Side-chain substitutions in a minibinder against an RND transporter

The starting design is an 89-residue minibinder that lays its fourth strand alongside a strand of its target, an RND transporter from Pseudomonadaceae, and rests its second helix on the neighboring surface. All structures and effects on binding described here come from computation, not experiment.

The target sequence, which may be a single domain of the protein: MKKPLLIAALAALFSLPLQAADPAPLSQGEVRKVDAAAQKITLRHGPIASIGMPPMTMVFEVEPGSLLEGVEAGDKVRFQARQEGNRYIVTELQVVEQ

The starting binder sequence: SPELVRKVREIVREIKRAFARGEEKTFTKKITDNIAVDVKIERVGGELIVFNKILVDGKVFLEIEIDKESLGNAYHILLHFLRRVIANQ

Predicted structure:
């Protein structure tokens, strides 16, 4: 005689790994220049720990380019960047409200 | 490599000299047979900005700006990226 309740109890014991560390915080910066046609942004930014980048000013590619909509020089931003070979790419970008 | 370190120190010395004198300047430093740094120091809105282009085979791979606030990190910044560009060749 098979009991379907034993299957439910087994399913309840199937636990996913508990949370890993919190997601990395977004990096912070200020927009120096926007080149929407080239899908590029120049950011004066704080540290980007995920790619070992110190505070500096650098030109990033942006993917998707729609992240640049409404973004202007002088805006303070939070962002994510990643590295693909010699390419540095902004993949998340949020203007910080005052 | 000791040669890369020496070349980066020469670039940074010229940048710091230009800031100390308030002078605009443009120069190119050959790093390897196919890697160079184009450095343009120009006044933008009353401030000196260093526009660094790292070239590989004459093509721009990276564009980095250094200003008065980041001047103290210029050596670390340039060395970091040049090591990486060299390693990816």
């Amino acid at each position: 005689m098979k009991k379907p309740l034993l299957i439910a109890a087994l399913a309840a014991l199937f636990s996913l790994p508990l949370q890993a560390a919190d997601p990395a915080p977004l990096s912070q910066g200020e927009v120096r220049k926007v080149d929407a046609a080239a899908q590029k942004i120049t950011l004066r930014h704080g540290p980007i720990a995920s790619i070992g980048m110190p505070p500096m000013t650098m030109v990033f590619e942006v993917e998707p380019g729609s992240l640049l909509e409404g973004v202007e020089a002088g805006d303070k931003v939070r962002f994510q960047a990643r590295q693909e070979g010699n390419r540095y790419i902004v993949t998340e970008l949020q203007v910080v409200e005052q | 490599s000791p040669e890369l370190v020496r070349k980066v120190r020469e670039i940074v010395r010229e940048i710091k000299r230009a800031f100390a004198r308030g002078e605009e300047k443009t120069f190119t430093k050959k790093i390897t047979d196919n890697i160079a740094v184009d450095v343009k120091i120009e006044r933008v809105g009353g401030e000196l900005i260093v526009f660094n282009k790292i070239l590989v085979d004459g093509k721009v791979f990276l564009e980095i700006e250094i200003d008065k606030e980041s001047l103290g990190n210029a050596y670390h910044i340039l060395l970091h990226f040049l090591r990486r560009v060299i390693a990816n060749q």

On strand 4, binder Glu63 and Glu65 form backbone hydrogen bonds with target Val59 and Thr57. Binder Ile64, Ile77 and Phe81 gather around target Met56, part of a hydrophobic patch that includes Met53, Met58 and Tyr88. On one flank, binder Asp67 and Glu69 meet target arginines. On another, binder Arg84 and Asn88 hydrogen-bond to target Gln83 and Asn86. Each variant is built on and compared with the current lead, which is initially this design.

The first variant is Val85Gln, on helix 2, where the valine only grazes target Asn86. With this substitution, predicted binding comes out about equal to that of the current lead, so valine stays. The glutamine hydrogen-bonds to Asn86, while target Arg32 switches its salt bridge from binder Asp67 to Glu65. The new hydrogen bond may only repay the cost of taking two amides out of water.

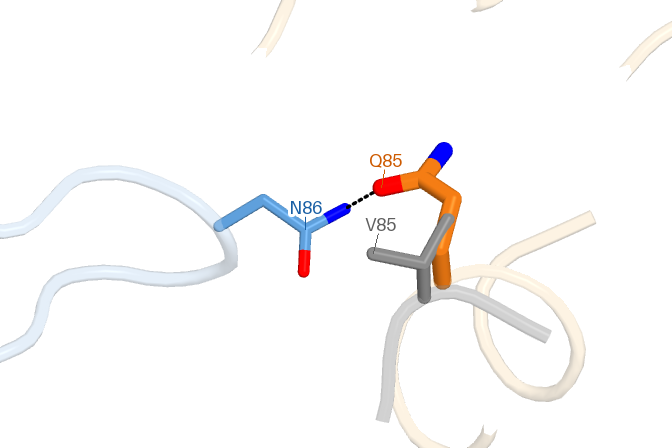
Val85Gln is shown near target Asn86, with the old side chain gray, the new one orange and the target residue blue. Each close-up shows one of several predicted models, with close polar atoms joined by dashes; a bond that most other predictions lack is treated as absent in the text.

Glu65Thr changes a strand 4 residue that pairs with target Thr57 through its backbone and also packs against it. Under this substitution, modelled binding is far worse, and glutamate is kept. No reliable bound structure emerges, so the cause is uncertain. Threonine generally suits strands, which suggests that the glutamate side chain supplies something beyond support for the backbone pairing.

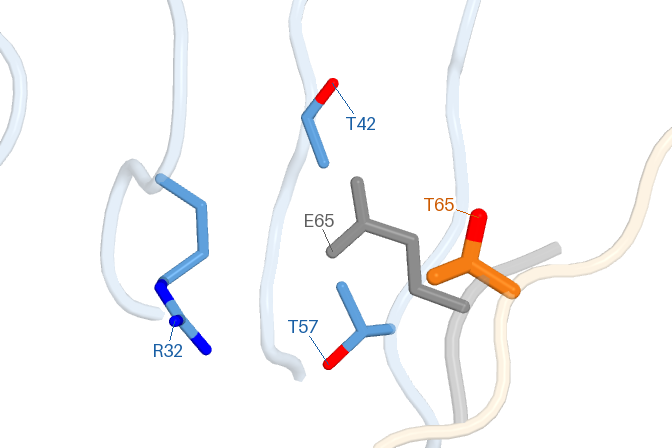
Glu65Thr is shown with target Arg32, Thr42 and Thr57.

Asp67Trp replaces the binder loop residue that forms salt bridges with target Arg32 and Arg44. Due to this change, the predicted interaction is undermined, and the variant is set aside. Its placement on the target is uncertain, but a bulky, neutral ring is plausibly a poor substitute for a carboxylate beside these positive charges.

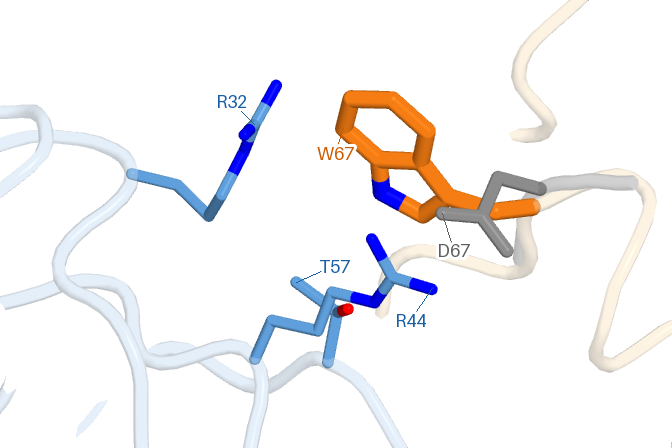
Asp67Trp is shown with target Arg32, Arg44 and Thr57.

Phe81His alters the helix 2 residue that lies against target Met53, Met56, Met58 and Tyr88. Swapped into the current lead, histidine is predicted to impair binding and is not adopted. There is no dependable model of its contacts, though a smaller, more polar ring probably matches this greasy patch less well.

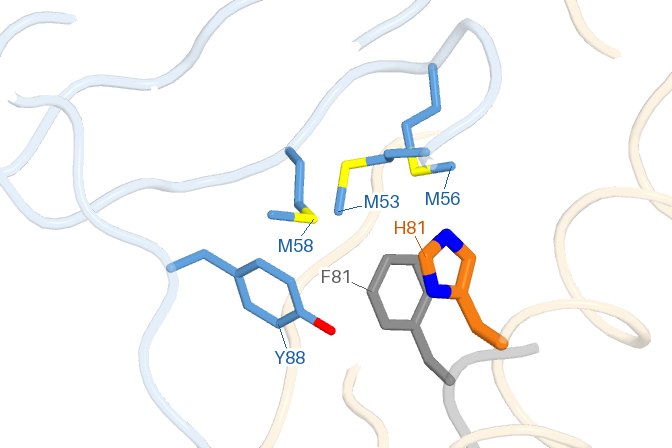
Phe81His is shown among target Met53, Met56, Met58 and Tyr88.

Phe81Trp puts a larger ring in place of the same phenylalanine, facing the same methionines and tyrosine. The computed verdict is that it destabilizes binding, so the lead is unchanged. Again the complex cannot be modelled with confidence. Tryptophan is largely hydrophobic, so its rigid bulk may be the difficulty.

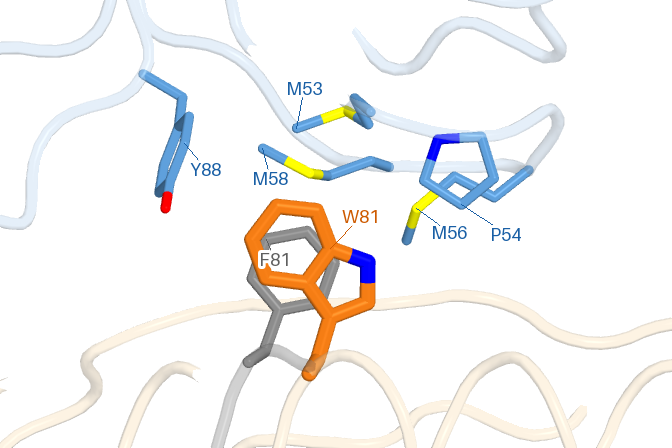
Phe81Trp is shown among target Met53, Pro54, Met56, Met58 and Tyr88.

Glu63Leu/Asp67Leu exchanges two binder acids for leucines. Glu63 pairs with and packs against target Val59, while Asp67 bridges target Arg32 and Arg44. Versus the current lead, this variant is expected to bind far worse, and it is dropped. It yields no trustworthy pose. Removing negative charge near a basic surface is a reasonable explanation, although the two effects cannot be separated.

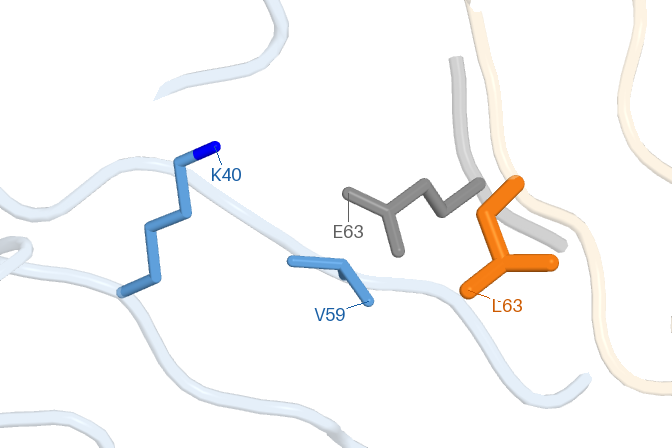
The Glu63Leu substitution is shown with target Lys40 and Val59.

Phe61Ala shortens a strand 4 side chain that rests on target Asn86. With alanine here, predicted binding comes out far stronger, and this variant becomes the current lead. The alanine scarcely reaches Asn86. Elsewhere, binder Arg84 gains a hydrogen bond to target Tyr88, and binder Asp67 loses its salt bridge to target Arg32. Perhaps the ring crowds the polar target loop, and removing it lets the binder settle. A side chain that touches the target is not necessarily helping.

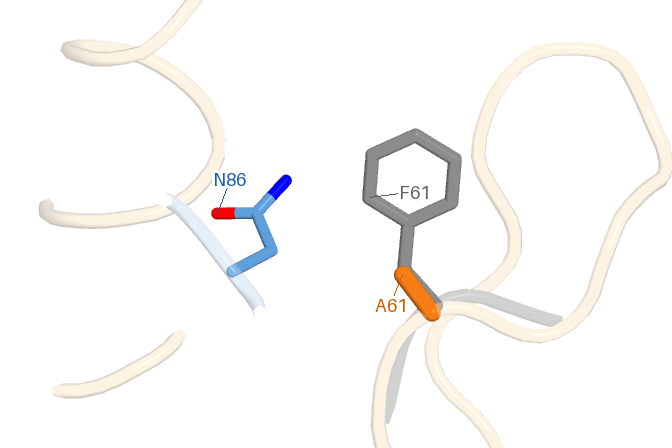
Phe61Ala is shown beside target Asn86.

Phe81Lys places a charged chain where the binder's ring meets the target methionines and Tyr88. Under this substitution, computed binding is far worse, and phenylalanine remains. The lysine touches Met56 and hydrogen-bonds to Tyr88 but gives up Met53 and Met58. Binder Ile64 also leaves Met56 and binder Arg84 loses its bond to Tyr88, although binder Asp67 regains target Arg32. Lost packing and a charge in nonpolar surroundings probably outweigh the polar gains.

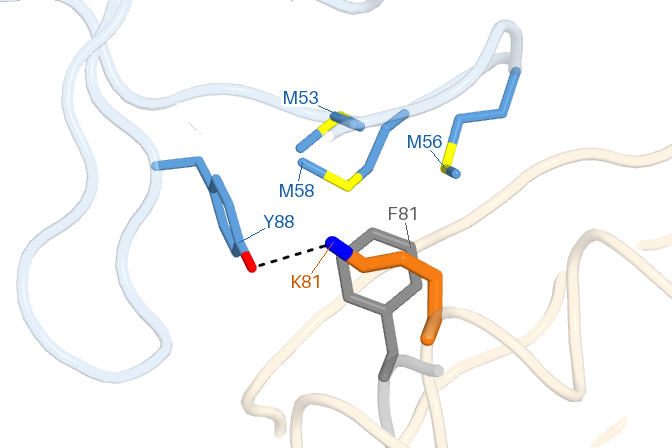
Phe81Lys is shown among target Met53, Met56, Met58 and Tyr88.

Val56Asn/Glu63Met changes two binder strands. Val56, on strand 3, lightly brushes target Asn86, while Glu63 pairs with target Val59 and, in this lead, forms a salt bridge with target Lys40. Due to these substitutions, the modelled interaction is severely undermined, and neither is kept. The bound arrangement is unresolved. Losing the salt bridge could matter, as could weakening the binder's own sheet with asparagine, a poor strand former.

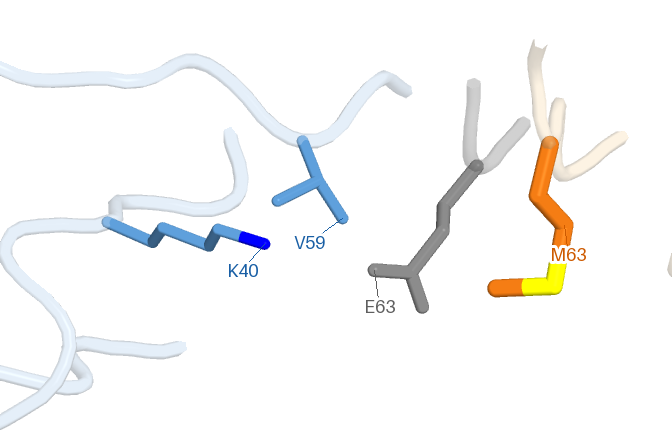
The Glu63Met substitution is shown with target Lys40 and Val59.

Leu62Val/His80Phe alters strand 4, where the leucine leans on target Tyr88, and helix 2, where the histidine just reaches target Gly52. Swapped in together, they greatly boost predicted binding, and the variant becomes the current lead. Binder Phe80 spreads over target Gly52, Met53 and Pro54, while Val62 only skims target Met58, Asn86 and Tyr88. Binder Ile64 loses contact with target Met56, and binder Arg84 loses hydrogen bonds to target Gln83 and the Ile51 backbone. Better nonpolar coverage of the target loop is a plausible cause, but the smaller, strand-favoring valine may contribute too.

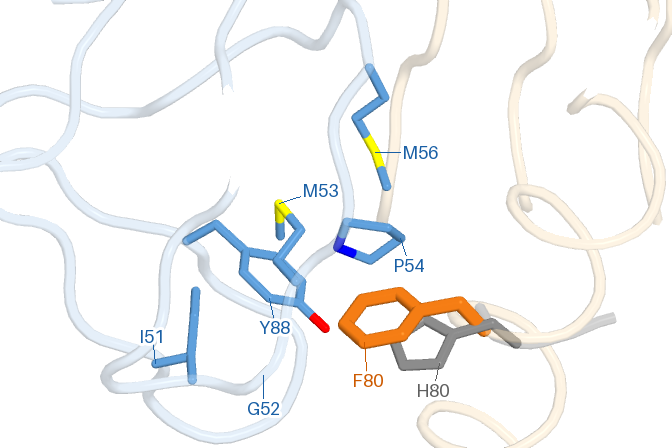
The His80Phe substitution is shown with target Ile51, Gly52, Met53, Pro54, Met56 and Tyr88.

Phe81Met returns to the binder ring that contacts target Met53, Met56, Met58 and Tyr88. The computed verdict is that it stabilizes binding, and it joins the current lead. The methionine packs against Met53, Met56 and Tyr88. Binder Phe80 shifts from target Gly52 to Met56, and binder Arg84 recovers its bonds to target Ile51 and Gln83. Methionine is less polar than histidine or lysine and more pliable than phenylalanine or tryptophan, which may let it fit while its neighbors adjust. It is tried only beside Phe80, however, so its advantage could depend on that setting.

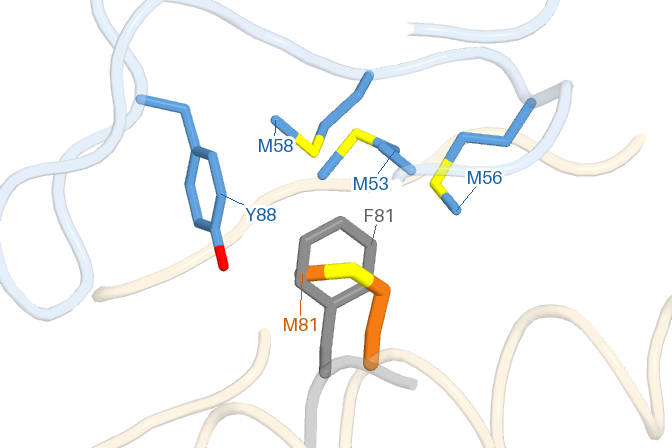
Phe81Met is shown among target Met53, Met56, Met58 and Tyr88.

Asp67Glu lengthens the binder acid that pairs with target Arg32 and Arg44. Versus the current lead, it is predicted to bind about equally well, so aspartate stays. The glutamate keeps only the Arg32 bridge, and binder Glu69 also loses its bridge to Arg44. Taken with the tryptophan and leucine variants, this suggests that negative charge here matters more than the exact pairing.

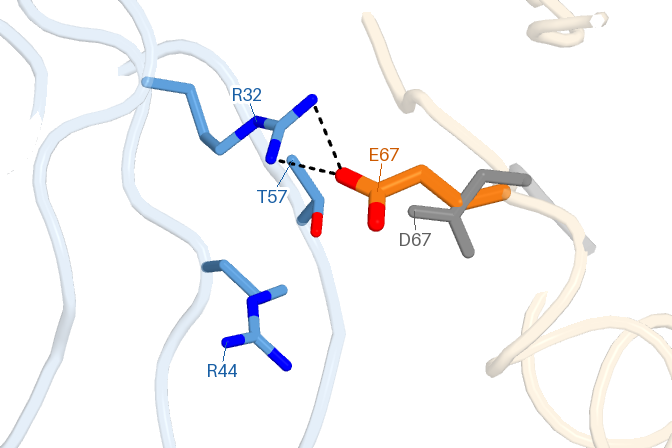
Asp67Glu is shown with target Arg32, Arg44 and Thr57.

Glu69Tyr replaces a helix 2 acid that forms a salt bridge with target Arg44. With tyrosine, modelled binding comes out about the same, and the lead stands. The ring makes only glancing contact with Arg44, binder Asp67 loses its bridge to target Arg32, and binder Arg84 comes away from target Tyr88. The Glu69 bridge appears dispensable, perhaps because water screens it.

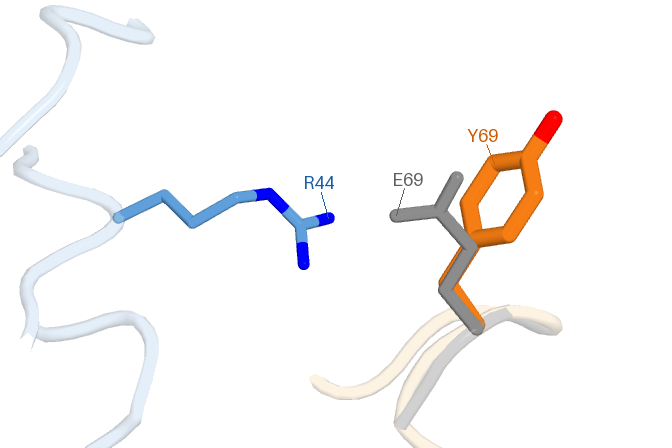
Glu69Tyr is shown beside target Arg44.

Thr28Arg/Asp38Asn changes residues on binder strands 1 and 2 that have no lasting contact with the target. Under this pair, predicted binding is essentially unaffected, and neither is carried forward. The new side chains also stay clear of the target, which probably explains why the shift in charge matters so little.

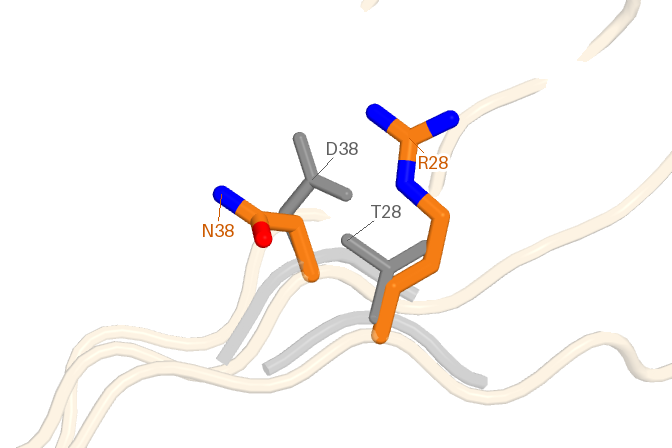
Thr28Arg/Asp38Asn is shown, with no target residue near enough to draw.

Glu63Met/Val85Asn alters the binder residues that pair with target Val59 and lie against target Asn86, respectively. Due to the two changes, the computed interaction is undermined, and the lead is retained. Met63 preserves the backbone bonding and packing with Val59, but Asn85 hardly reaches target Asn86 and Tyr88. Binder Ala61 and Asn88 both lose their contacts with Asn86, although binder Val62 and Arg84 gain packing against target Tyr88 and Gln83. A looser hold on the Asn86 loop may be responsible, but every variant lacking Glu63 fares worse, so either substitution could contribute.

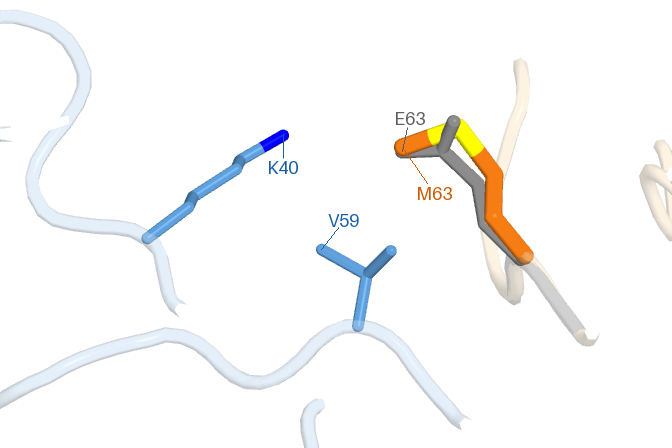
The Glu63Met substitution of this pair is shown with target Lys40 and Val59.

Phe80Ile replaces the binder ring covering target Met53, Pro54 and Met56. Swapped into the current lead, isoleucine does not appreciably alter predicted binding, so phenylalanine is kept. The isoleucine retains only Pro54, while binder Arg84 gains a hydrogen bond to the backbone of target Gly52 and stops packing against target Tyr88. Nonpolar contact with the proline may be enough, or the new bond may offset the losses.

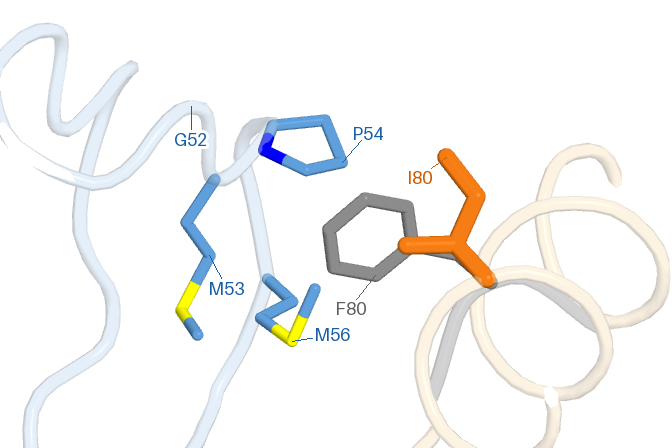
Phe80Ile is shown with target Gly52, Met53, Pro54 and Met56.

Ile64Phe enlarges a strand 4 residue that now sits at the fringe of target Thr57 and Met58. The computed verdict is roughly neutral for binding, and isoleucine stays. The ring packs against target Met56 and Met58, binder Val62 gains contact with target Asn86 and Tyr88, and binder Arg84 bonds to the target Gly52 backbone. However, binder Phe80, Met81 and Asp67 lose target Met56, Met53 and Arg32, respectively. The added bulk seems to redistribute contacts without a net gain.

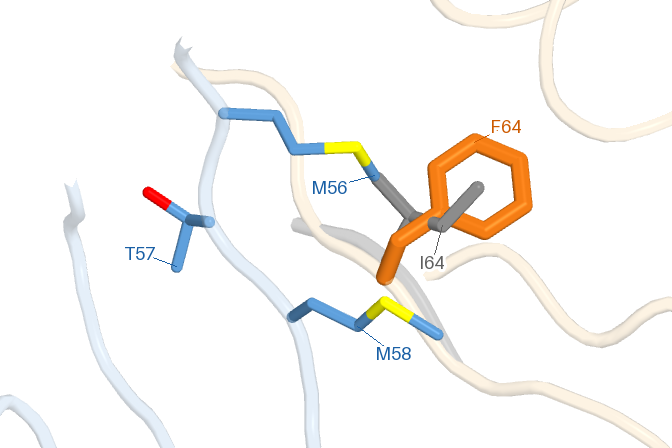
Ile64Phe is shown with target Met56, Thr57 and Met58.

The best design of the series carries Phe61Ala/Leu62Val/His80Phe/Phe81Met. It is predicted to bind far better than the start, and its interface is modelled with confidence.

Its sequence: SPELVRKVREIVREIKRAFARGEEKTFTKKITDNIAVDVKIERVGGELIVFNKILVDGKVAVEIEIDKESLGNAYHILLFMLRRVIANQ

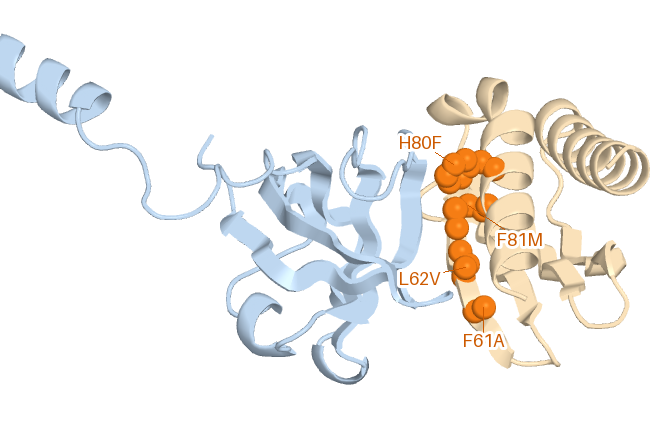
The whole final complex is shown with the target pale blue, the binder pale orange and the side chains that differ from the start as orange spheres.

Against this target, the predictions favor a binder strand that pairs with target Thr57 and Val59, next to a helix that covers the methionine-rich patch. On the strand, they favor a small residue at 61 and glutamate at 63 and 65, although Glu63 is only ever changed alongside another residue. On the helix, they favor flexible, nonpolar methionine at 81 and a hydrophobic residue at 80, either phenylalanine or isoleucine, in company with valine at 62. Around this core, the preferred design keeps an acid at 67 facing the target arginines, while binder Arg84, Val85 and Asn88 engage the target stretch from Gln83 to Tyr88.

The predictions argue against a bulky ring at binder position 61, threonine at 65, hydrophobic replacements for the acid at 67, and polar, charged or oversized side chains at 81. Positions 64 and 69 tolerate the aromatic residues tried, and 85 tolerates glutamine, but none of these brings a predicted gain.